# Nanobody recognition of a helix and loop surface on a P-II family protein

The surface covered by the nanobody consisted of two helical stretches and an adjoining loop on a nitrogen regulatory protein of the P-II family from Gammaproteobacteria. Small, largely nonpolar residues made up its middle, with polar and charged side chains around them. All structures and effects on binding described here were estimated by computation, and none has been tested in an experiment.

Target sequence: MTLQPAYRVSVQVPPEHLQAVQEGICAVEPLRGGHYDRVMWIDAVGEEQFRPLPGAHPGYGRIGELAKVPSVRLVFVLPRDPERLARVIEAGIRPHHPWEVPAIFVDECWIWAPPS

Starting nanobody sequence: QVQLVESGGGSVQAGGSLRLSCAASGSISSFKLVGWFRQAPGKEREGVAALLVRSGYAYYADSVKGRFTVSLDNAKNTVYLQMNSLKPEDTALYYCAAVRGDFVGWSEEEDYNYWGQGTQVTVSA

The two are predicted to dock like this:
Amino acid sequence: MTLQPAYRVSVQVPPEHLQAVQEGICAVEPLRGGHYDRVMWIDAVGEEQFRPLPGAHPGYGRIGELAKVPSVRLVFVLPRDPERLARVIEAGIRPHHPWEVPAIFVDECWIWAPPS
Amino acid sequence: QVQLVESGGGSVQAGGSLRLSCAASGSISSFKLVGWFRQAPGKEREGVAALLVRSGYAYYADSVKGRFTVSLDNAKNTVYLQMNSLKPEDTALYYCAAVRGDFVGWSEEEDYNYWGQGTQVTVSA
């Protein structure tokens, strides 16, 4: 066991779309952690807040009005492979997320795992 | 106890088109993933295209991208595979398949527990 270079990916998902996003990710990515697959962390339901400005095409809310919506933080880890990350974002997350511009965060990190 | 029945196979010249249908005897909304596999003579069965039932989003093998389209008609409980610009290399027995449970990989046949009997597609040069 050593520290292995990785990406930690976080995406904010409306609760009613959580299963769709998880299914989309798992269609293209095993999310393997040792002898486990589909490894994800799902936080408790929180809120996401924003105010759409003129020019926005909001999936929720109206231009000029503050919106607060239920939101779940979905977290998973990938090996430090940019092509794999791009595939997961473009084919796994974005097509199944309700918003044109989902909040997706990527951190470079190390995980405590067996050598690859 | 859902059954999958393929139809629409046949013979066509290269450059032609065919549309395969897969009718489900029960509600297709009970599946998470529905797709098409094919097996050419002497080769292993391979994933061609699949559709996530919840979202309607489709995945394709690189060899068919841009030529084949998978779609779903919920009202008819039917999945379609539109095959355009057919090549002799597309000759195979085409199977409809579905997943009800959890899965990893749209093209990994191990998670597909429901299978049709197959329909033959033959593309002549």

Residues were numbered sequentially along each chain, without an antibody numbering scheme. On the target, one helical stretch supplied Gln19, Ala20, Glu23, Gly24, Cys26, Ala27 and Val28, and the other supplied Ala91, Pro95 and His96. The loop residues Glu29, Pro30, Asp37 and Arg38 completed the site. The nanobody approached through its second and third complementarity-determining regions, CDR2 and CDR3. Each variant was made from, and compared with, the best design so far, called the incumbent.

## CDR3 beside the target's Arg38

The first edit, aspartate 102 to asparagine, produced a large predicted loss. In the starting design, the binder's Asp102 lay against the target's Arg38 and formed a salt bridge with it, whereas the variant could not be placed on the target with confidence. Asparagine has nearly the same size and shape as aspartate but no charge, which suggested that pairing with the positive arginine was important.

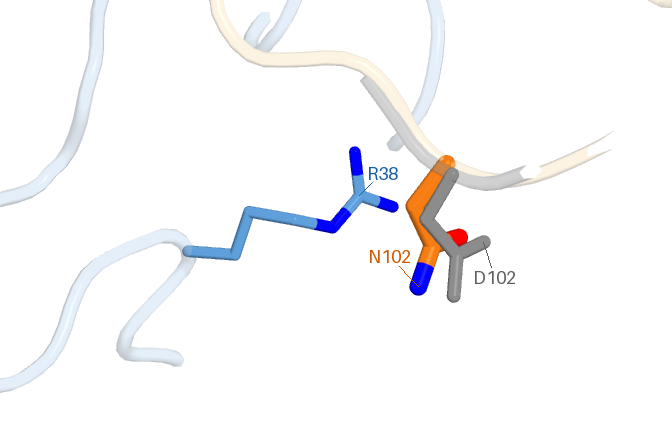
Aspartate 102 to asparagine, with the variant laid onto the earlier design's pose, showing the old side chain in gray, the new one in orange and the target's Arg38 in blue. Dashes in these pictures mark polar contacts in a single prediction; only those that persist from model to model count as bonds in the text.

Changing the adjacent phenylalanine 103 to proline was computed to be strongly unfavorable. The phenylalanine ring had rested on the target's Glu23 and Ala27, and its backbone had formed a hydrogen bond with Arg38. No reliable binding arrangement emerged with proline. This residue restricts backbone geometry and lacks an amide hydrogen, so it may have distorted CDR3 as well as removing the packing surface.

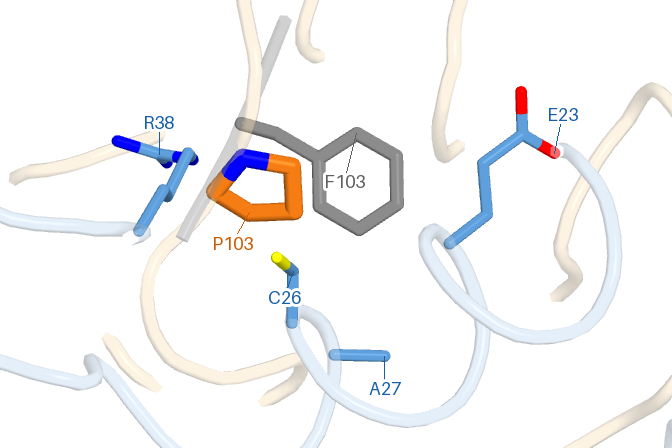
Phenylalanine 103 to proline, beside the target's Glu23, Cys26, Ala27 and Arg38.

## CDR2 and CDR3 across the helical face

With serine 55 to glycine in CDR2, the modelled interface deteriorated sharply. The serine had formed a hydrogen bond with the target's His96, and without it the nanobody's position became uncertain. Glycine removes the hydroxyl and also makes the backbone more flexible, and either effect could have contributed.

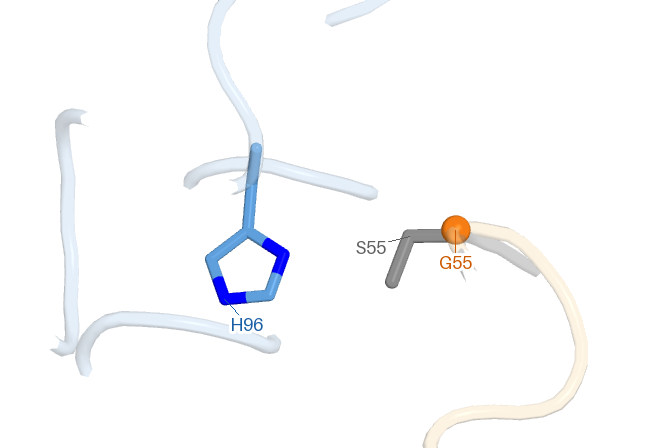
Serine 55 to glycine, superimposed on the earlier design's pose near the target's His96.

The next variant combined serine 55 to isoleucine with phenylalanine 103 to histidine, for a large predicted loss. Isoleucine could not reproduce the serine hydroxyl beside the target's His96, while histidine brought a smaller, more polar ring to the position over the target's Glu23 and Ala27. No dependable complex was obtained, and the loss could not be assigned to either edit alone.

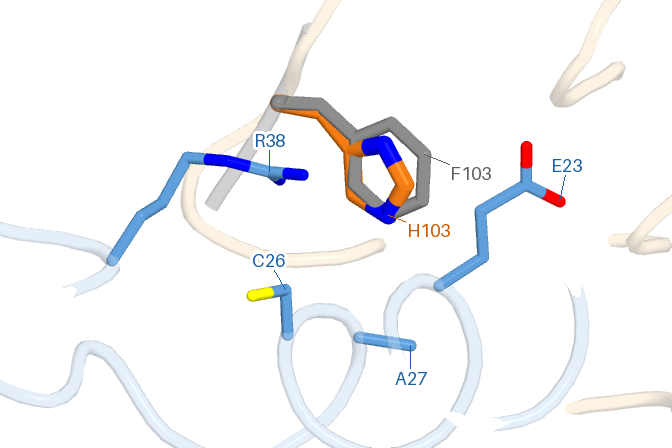
Phenylalanine 103 to histidine, laid onto the earlier design's pose with the target's Glu23, Cys26, Ala27 and Arg38.

Tyrosine 59 to arginine was computed to be highly unfavorable. This CDR2 tyrosine had covered the target's Ala27, Val28 and Ala91, making hydrogen bonds to His96 and the Ala91 backbone. The arginine variant had no well-defined placement. A flexible, charged side chain was probably a poor substitute for a flat ring on this nonpolar patch.

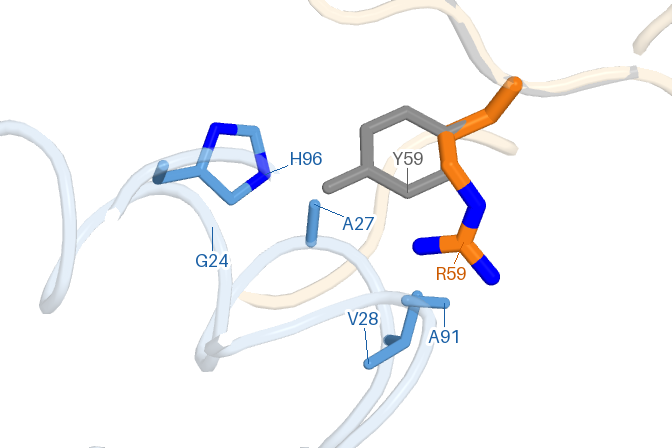
Tyrosine 59 to arginine, overlaid on the earlier design's pose among the target's Gly24, Ala27, Val28, Ala91 and His96.

Pairing arginine 54 to glycine with valine 104 to aspartate made the modelled interface deteriorate severely. The binder's Arg54 had formed a salt bridge with the target's Glu23, a hydrogen bond with Gln19, and packing contacts with Gln19 and Ala20. Its Val104 had sat against the target's Pro30, Asp37 and Arg38. The variant could not be positioned reliably. Removing the arginine and placing a negative charge near the target's Asp37 were both plausible causes, but their effects were not separated.

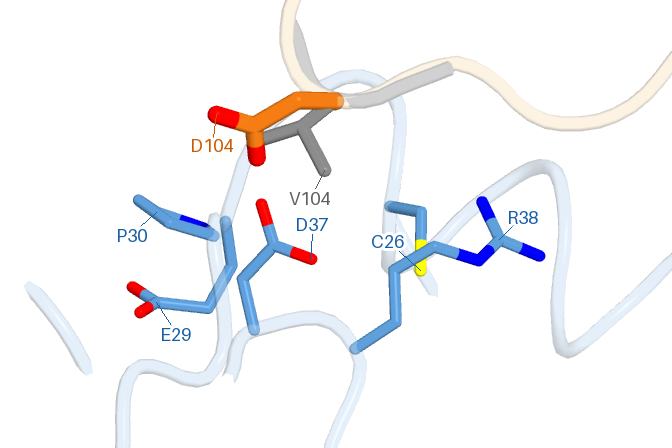
Valine 104 to aspartate, laid onto the earlier design's pose beside the target's Cys26, Glu29, Pro30, Asp37 and Arg38.

Glycine 105 to isoleucine brought a large predicted loss. At this position, the backbone of CDR3 had come close enough to hydrogen-bond directly with the backbone of the target's Cys26. The isoleucine variant yielded no convincing complex, perhaps because so close an approach left too little room for a bulky, branched side chain.

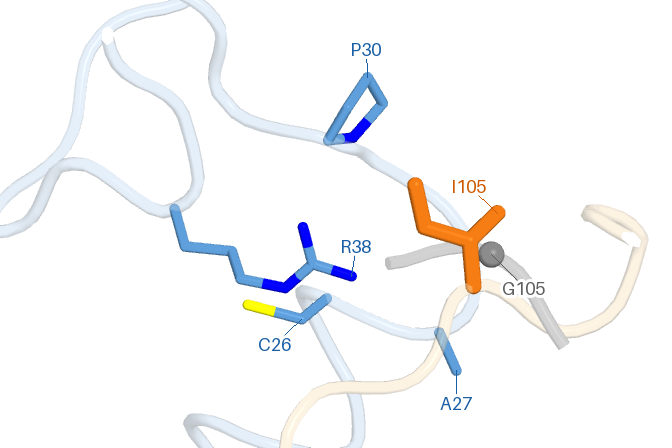
Glycine 105 to isoleucine, with the target's Cys26, Ala27, Pro30 and Arg38.

## The aromatic residues of CDR2

The joint edits tyrosine 57 to leucine and tyrosine 59 to leucine were computed to be unfavorable. The binder's Tyr57 had lain across the target's Pro95 and His96, whereas its replacement contacted Ala91. The binder's Leu59 only grazed the target's Ala27 and Val28, without the hydrogen bonds of the tyrosine. Elsewhere, the binder's Lys32 gained a salt bridge to the target's Glu23, and its Leu52 and Ser55 gained packing against the target's His96. However, Leu52 left Glu23, and the binder's Arg54 lost its hydrogen bond to the target's Gln19. The leucines apparently preserved nonpolar character without matching the reach of the rings.

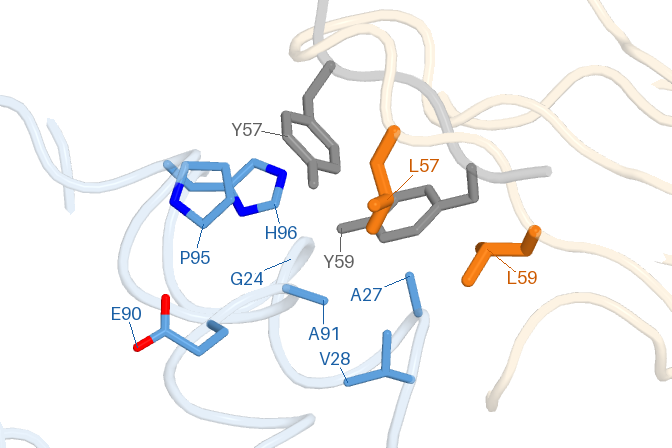
Tyrosine 57 to leucine and tyrosine 59 to leucine, with target residues including Ala27, Val28, Ala91, Pro95 and His96.

After the single edit tyrosine 57 to serine, the modelled interface deteriorated greatly. Serine retained a hydroxyl but lacked the ring that had covered the target's Pro95 and His96, and the binding arrangement became uncertain. Aromatic rings often stack well against proline and histidine, so lost packing was a reasonable explanation.

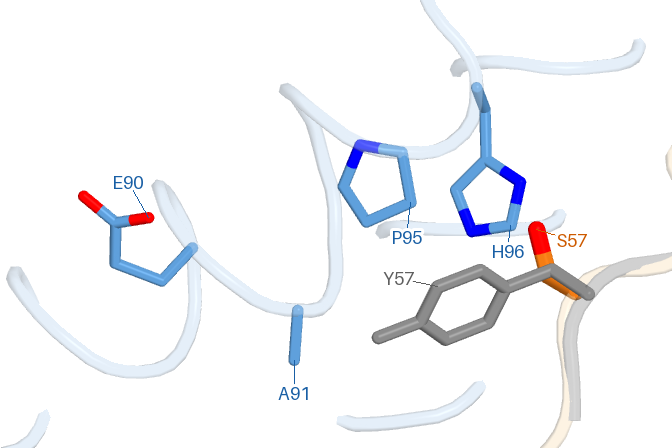
Tyrosine 57 to serine, superimposed on the earlier design's pose with the target's Glu90, Ala91, Pro95 and His96.

## CDR3 between helix and loop

Phenylalanine 103 to methionine, together with glycine 105 to alanine, was computed to be roughly neutral. The methionine kept the backbone hydrogen bond to the target's Arg38 and lay along Gln22, Glu23 and Cys26. The alanine lost the backbone hydrogen bond to the target's Cys26 and only brushed that residue, Ala27, Pro30 and Arg38.

Salt bridges appeared from the binder's Lys32 and Asp111 to the target's Glu23 and Arg38, respectively. Against these gains, the binder's Asp102 came near the like-charged Glu23, its Leu52 lost contact with that glutamate, and its Arg54 and Tyr59 lost their respective hydrogen bonds to the target's Gln19 and Ala91 backbone. The changes may have offset one another, and the starting design remained the incumbent.

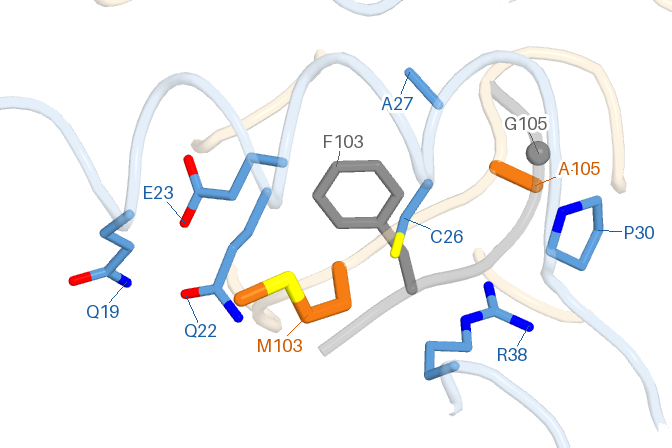
Phenylalanine 103 to methionine and glycine 105 to alanine, with target residues including Gln22, Glu23, Cys26, Ala27 and Arg38.

Combining aspartate 102 to isoleucine with valine 104 to isoleucine resulted in a large predicted loss. The first edit removed the charge that had paired with the target's Arg38, and the second enlarged the side chain beside Pro30, Asp37 and Arg38. No trustworthy placement was found. The result agreed with the earlier asparagine variant, but left open whether isoleucine alone would be tolerated at position 104.

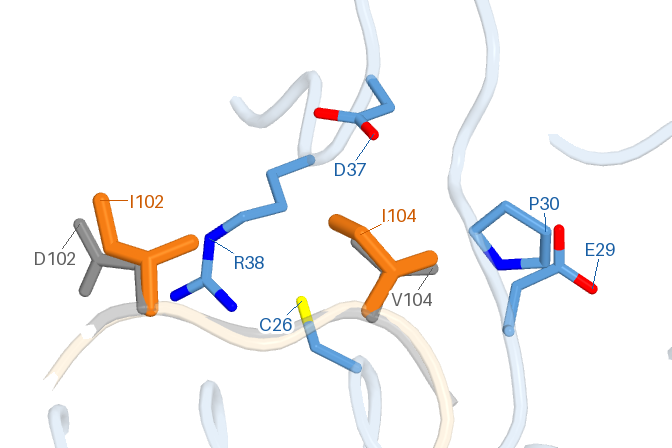
Aspartate 102 to isoleucine and valine 104 to isoleucine, laid onto the earlier design's pose with target residues including Pro30, Asp37 and Arg38.

Aspartate 111 to histidine, farther along CDR3, resulted in a predicted gain. Neither the aspartate in the incumbent nor the new histidine made steady contact with the target, and the binder's Phe103 lost its packing against the target's Glu23. The contacts therefore did not explain the gain, although an indirect effect on loop shape or overall charge was possible. This variant became the incumbent, and His111 was carried forward.

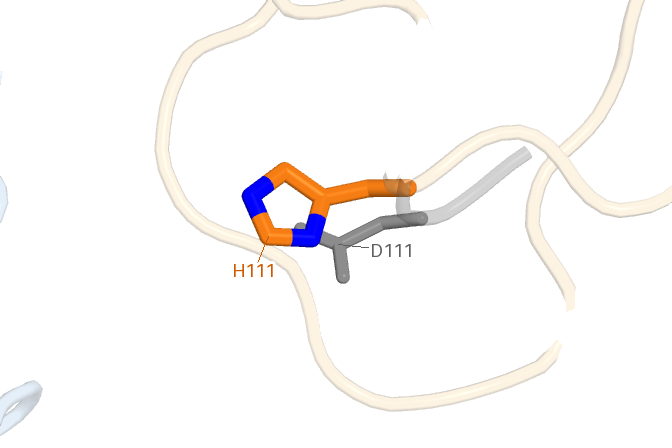
Aspartate 111 to histidine, with no target residue close enough to be drawn.

On this background, leucine 52 to glycine and aspartate 102 to glutamine were together computed to be strongly unfavorable. In the incumbent, Leu52 of CDR2 had rested against the target's Glu23, and Asp102 of CDR3 against the target's Arg38. The variant lacked a dependable binding arrangement. Losing the negative charge near the arginine may again have mattered, though removal of the leucine side chain could also have contributed.

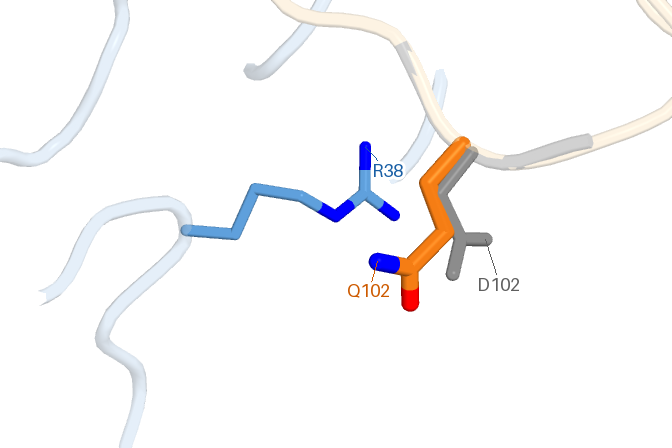
Aspartate 102 to glutamine, overlaid on the earlier design's pose beside the target's Arg38.

When aspartate 102 to tyrosine was paired with valine 104 to tyrosine, the modelled interface deteriorated sharply. Both original residues had contacted the target's Arg38, and the valine had also met Pro30 and Asp37. The new complex was too uncertain for contacts to be assigned. Two large rings may have crowded this region, besides removing its acidic binder residue.

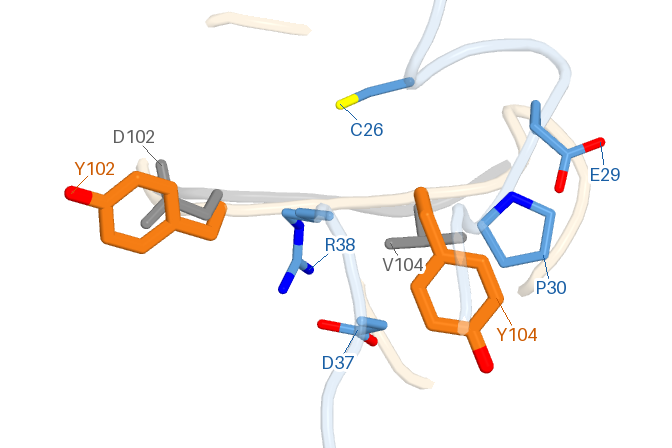
Aspartate 102 to tyrosine and valine 104 to tyrosine, with the target's Cys26, Glu29, Pro30, Asp37 and Arg38.

## CDR1 and the packing positions of CDR2 and CDR3

In CDR1, lysine 32 to proline was computed to be favorable. Both lysine and proline made only glancing contact with the target's Glu23. Elsewhere, the binder's Ser55 gained packing against the target's His96, and its Phe103 recovered contact with the target's Glu23. Proline may have restrained CDR1 and helped the neighbouring loops settle. The edit joined His111 in the new incumbent.

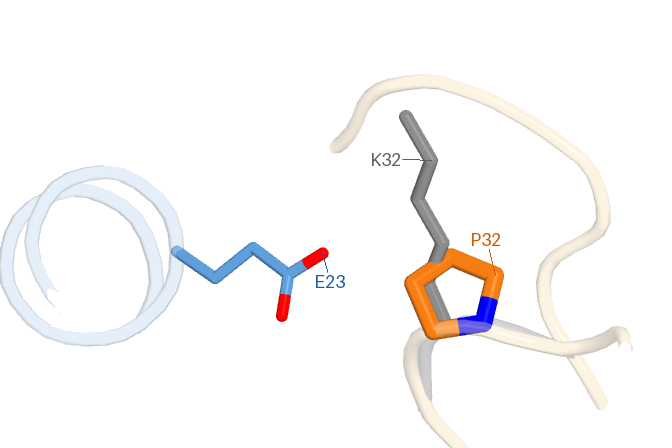
Lysine 32 to proline in the binder, near the target's Glu23.

With leucine 33 to alanine and tyrosine 59 to phenylalanine, the modelled interface improved. Position 33 in CDR1 had no persistent target contact before or after. Phenylalanine gave up the tyrosine's hydrogen bonds but still covered the target's Ala27, Val28 and Ala91, and now lay against His96 as well. The binder's Arg54 gained packing with the target's Glu23, while its Phe103 lost a contact with the target's Cys26. The hydroxyl thus appeared dispensable in this setting, although neither edit could be credited separately. Both were retained in the incumbent.

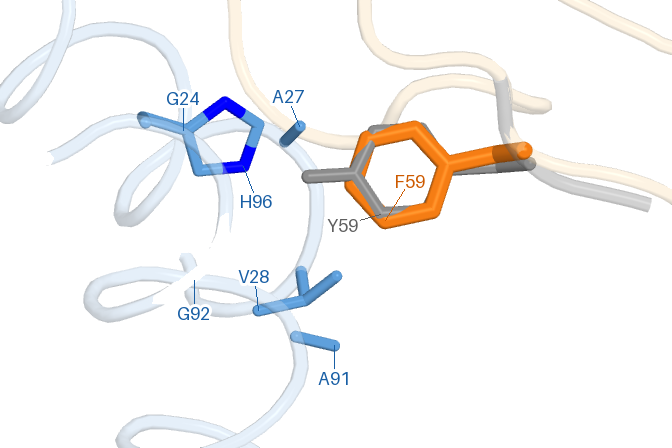
Tyrosine 59 to phenylalanine, among the target's Gly24, Ala27, Val28, Ala91, Gly92 and His96.

Valine 104 to tyrosine, made alone, gave a large predicted loss. The tyrosine still met the target's Pro30 and Asp37 and added a hydrogen bond to the target's Arg32. However, it did not keep the valine's packing against Arg38, and the binder's Trp106 lost its packing against the target's Ala27. The larger ring seemed to disturb the seating of CDR3 more than the new hydrogen bond could repay, and the incumbent was kept.

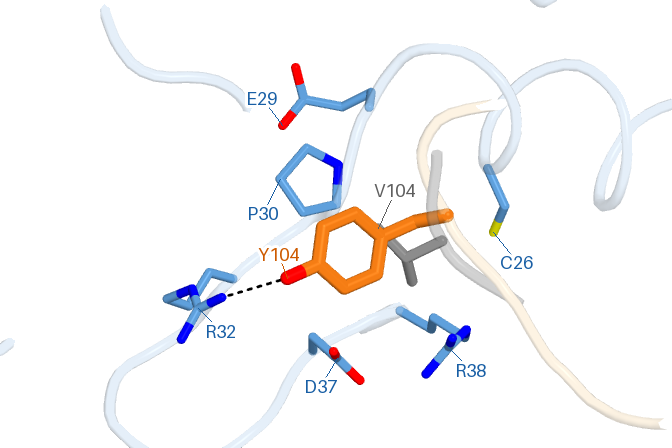
Valine 104 to tyrosine, with the target's Cys26, Glu29, Pro30, Arg32, Asp37 and Arg38.

## The interface as a whole

The best design carried four edits: lysine 32 to proline, leucine 33 to alanine, tyrosine 59 to phenylalanine and aspartate 111 to histidine. Together they gave a large predicted gain over the start, with a confidently modelled interface.

Final nanobody sequence: QVQLVESGGGSVQAGGSLRLSCAASGSISSFPAVGWFRQAPGKEREGVAALLVRSGYAFYADSVKGRFTVSLDNAKNTVYLQMNSLKPEDTALYYCAAVRGDFVGWSEEEHYNYWGQGTQVTVSA

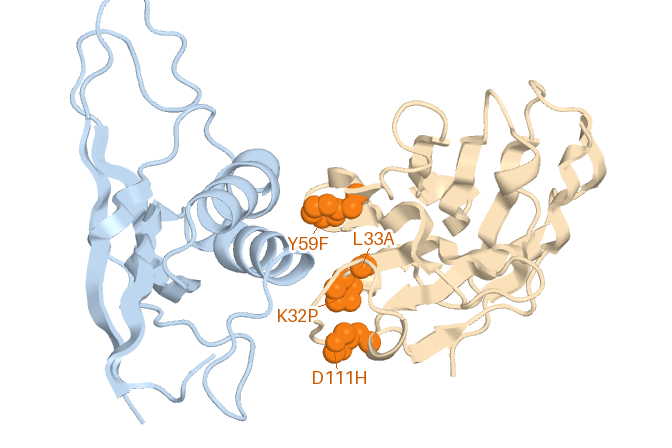
The whole final complex, with the target in pale blue, the binder in pale orange and the side chains that differ from the start as orange spheres.

Over the target's helices, the predictions favored aromatic rings at binder positions 57 and 59, the first covering the target's Pro95 and His96 and the second its Ala27, Val28 and Ala91. They also favored a small hydrogen-bonding residue, Ser55, beside the target's His96. The binder's Leu52 and Arg54 supplied packing and a positive charge at the target's Glu23, although neither was edited alone.

In CDR3, the predictions favored an acidic residue at position 102 facing the target's Arg38, a sizeable nonpolar side chain at 103, a compact valine at 104 and a very small residue at 105. The backbones of the binder's Gly105 and Trp106 hydrogen-bonded to those of the target's Cys26 and Ala27. The changes to avoid were removing the charge at 102, placing proline at 103, adding substantial bulk at 104 or 105, and replacing the CDR2 rings with nonaromatic side chains. With this core preserved, the predictions also favored Pro32 and His111, binder residues that made little or no direct contact with the target.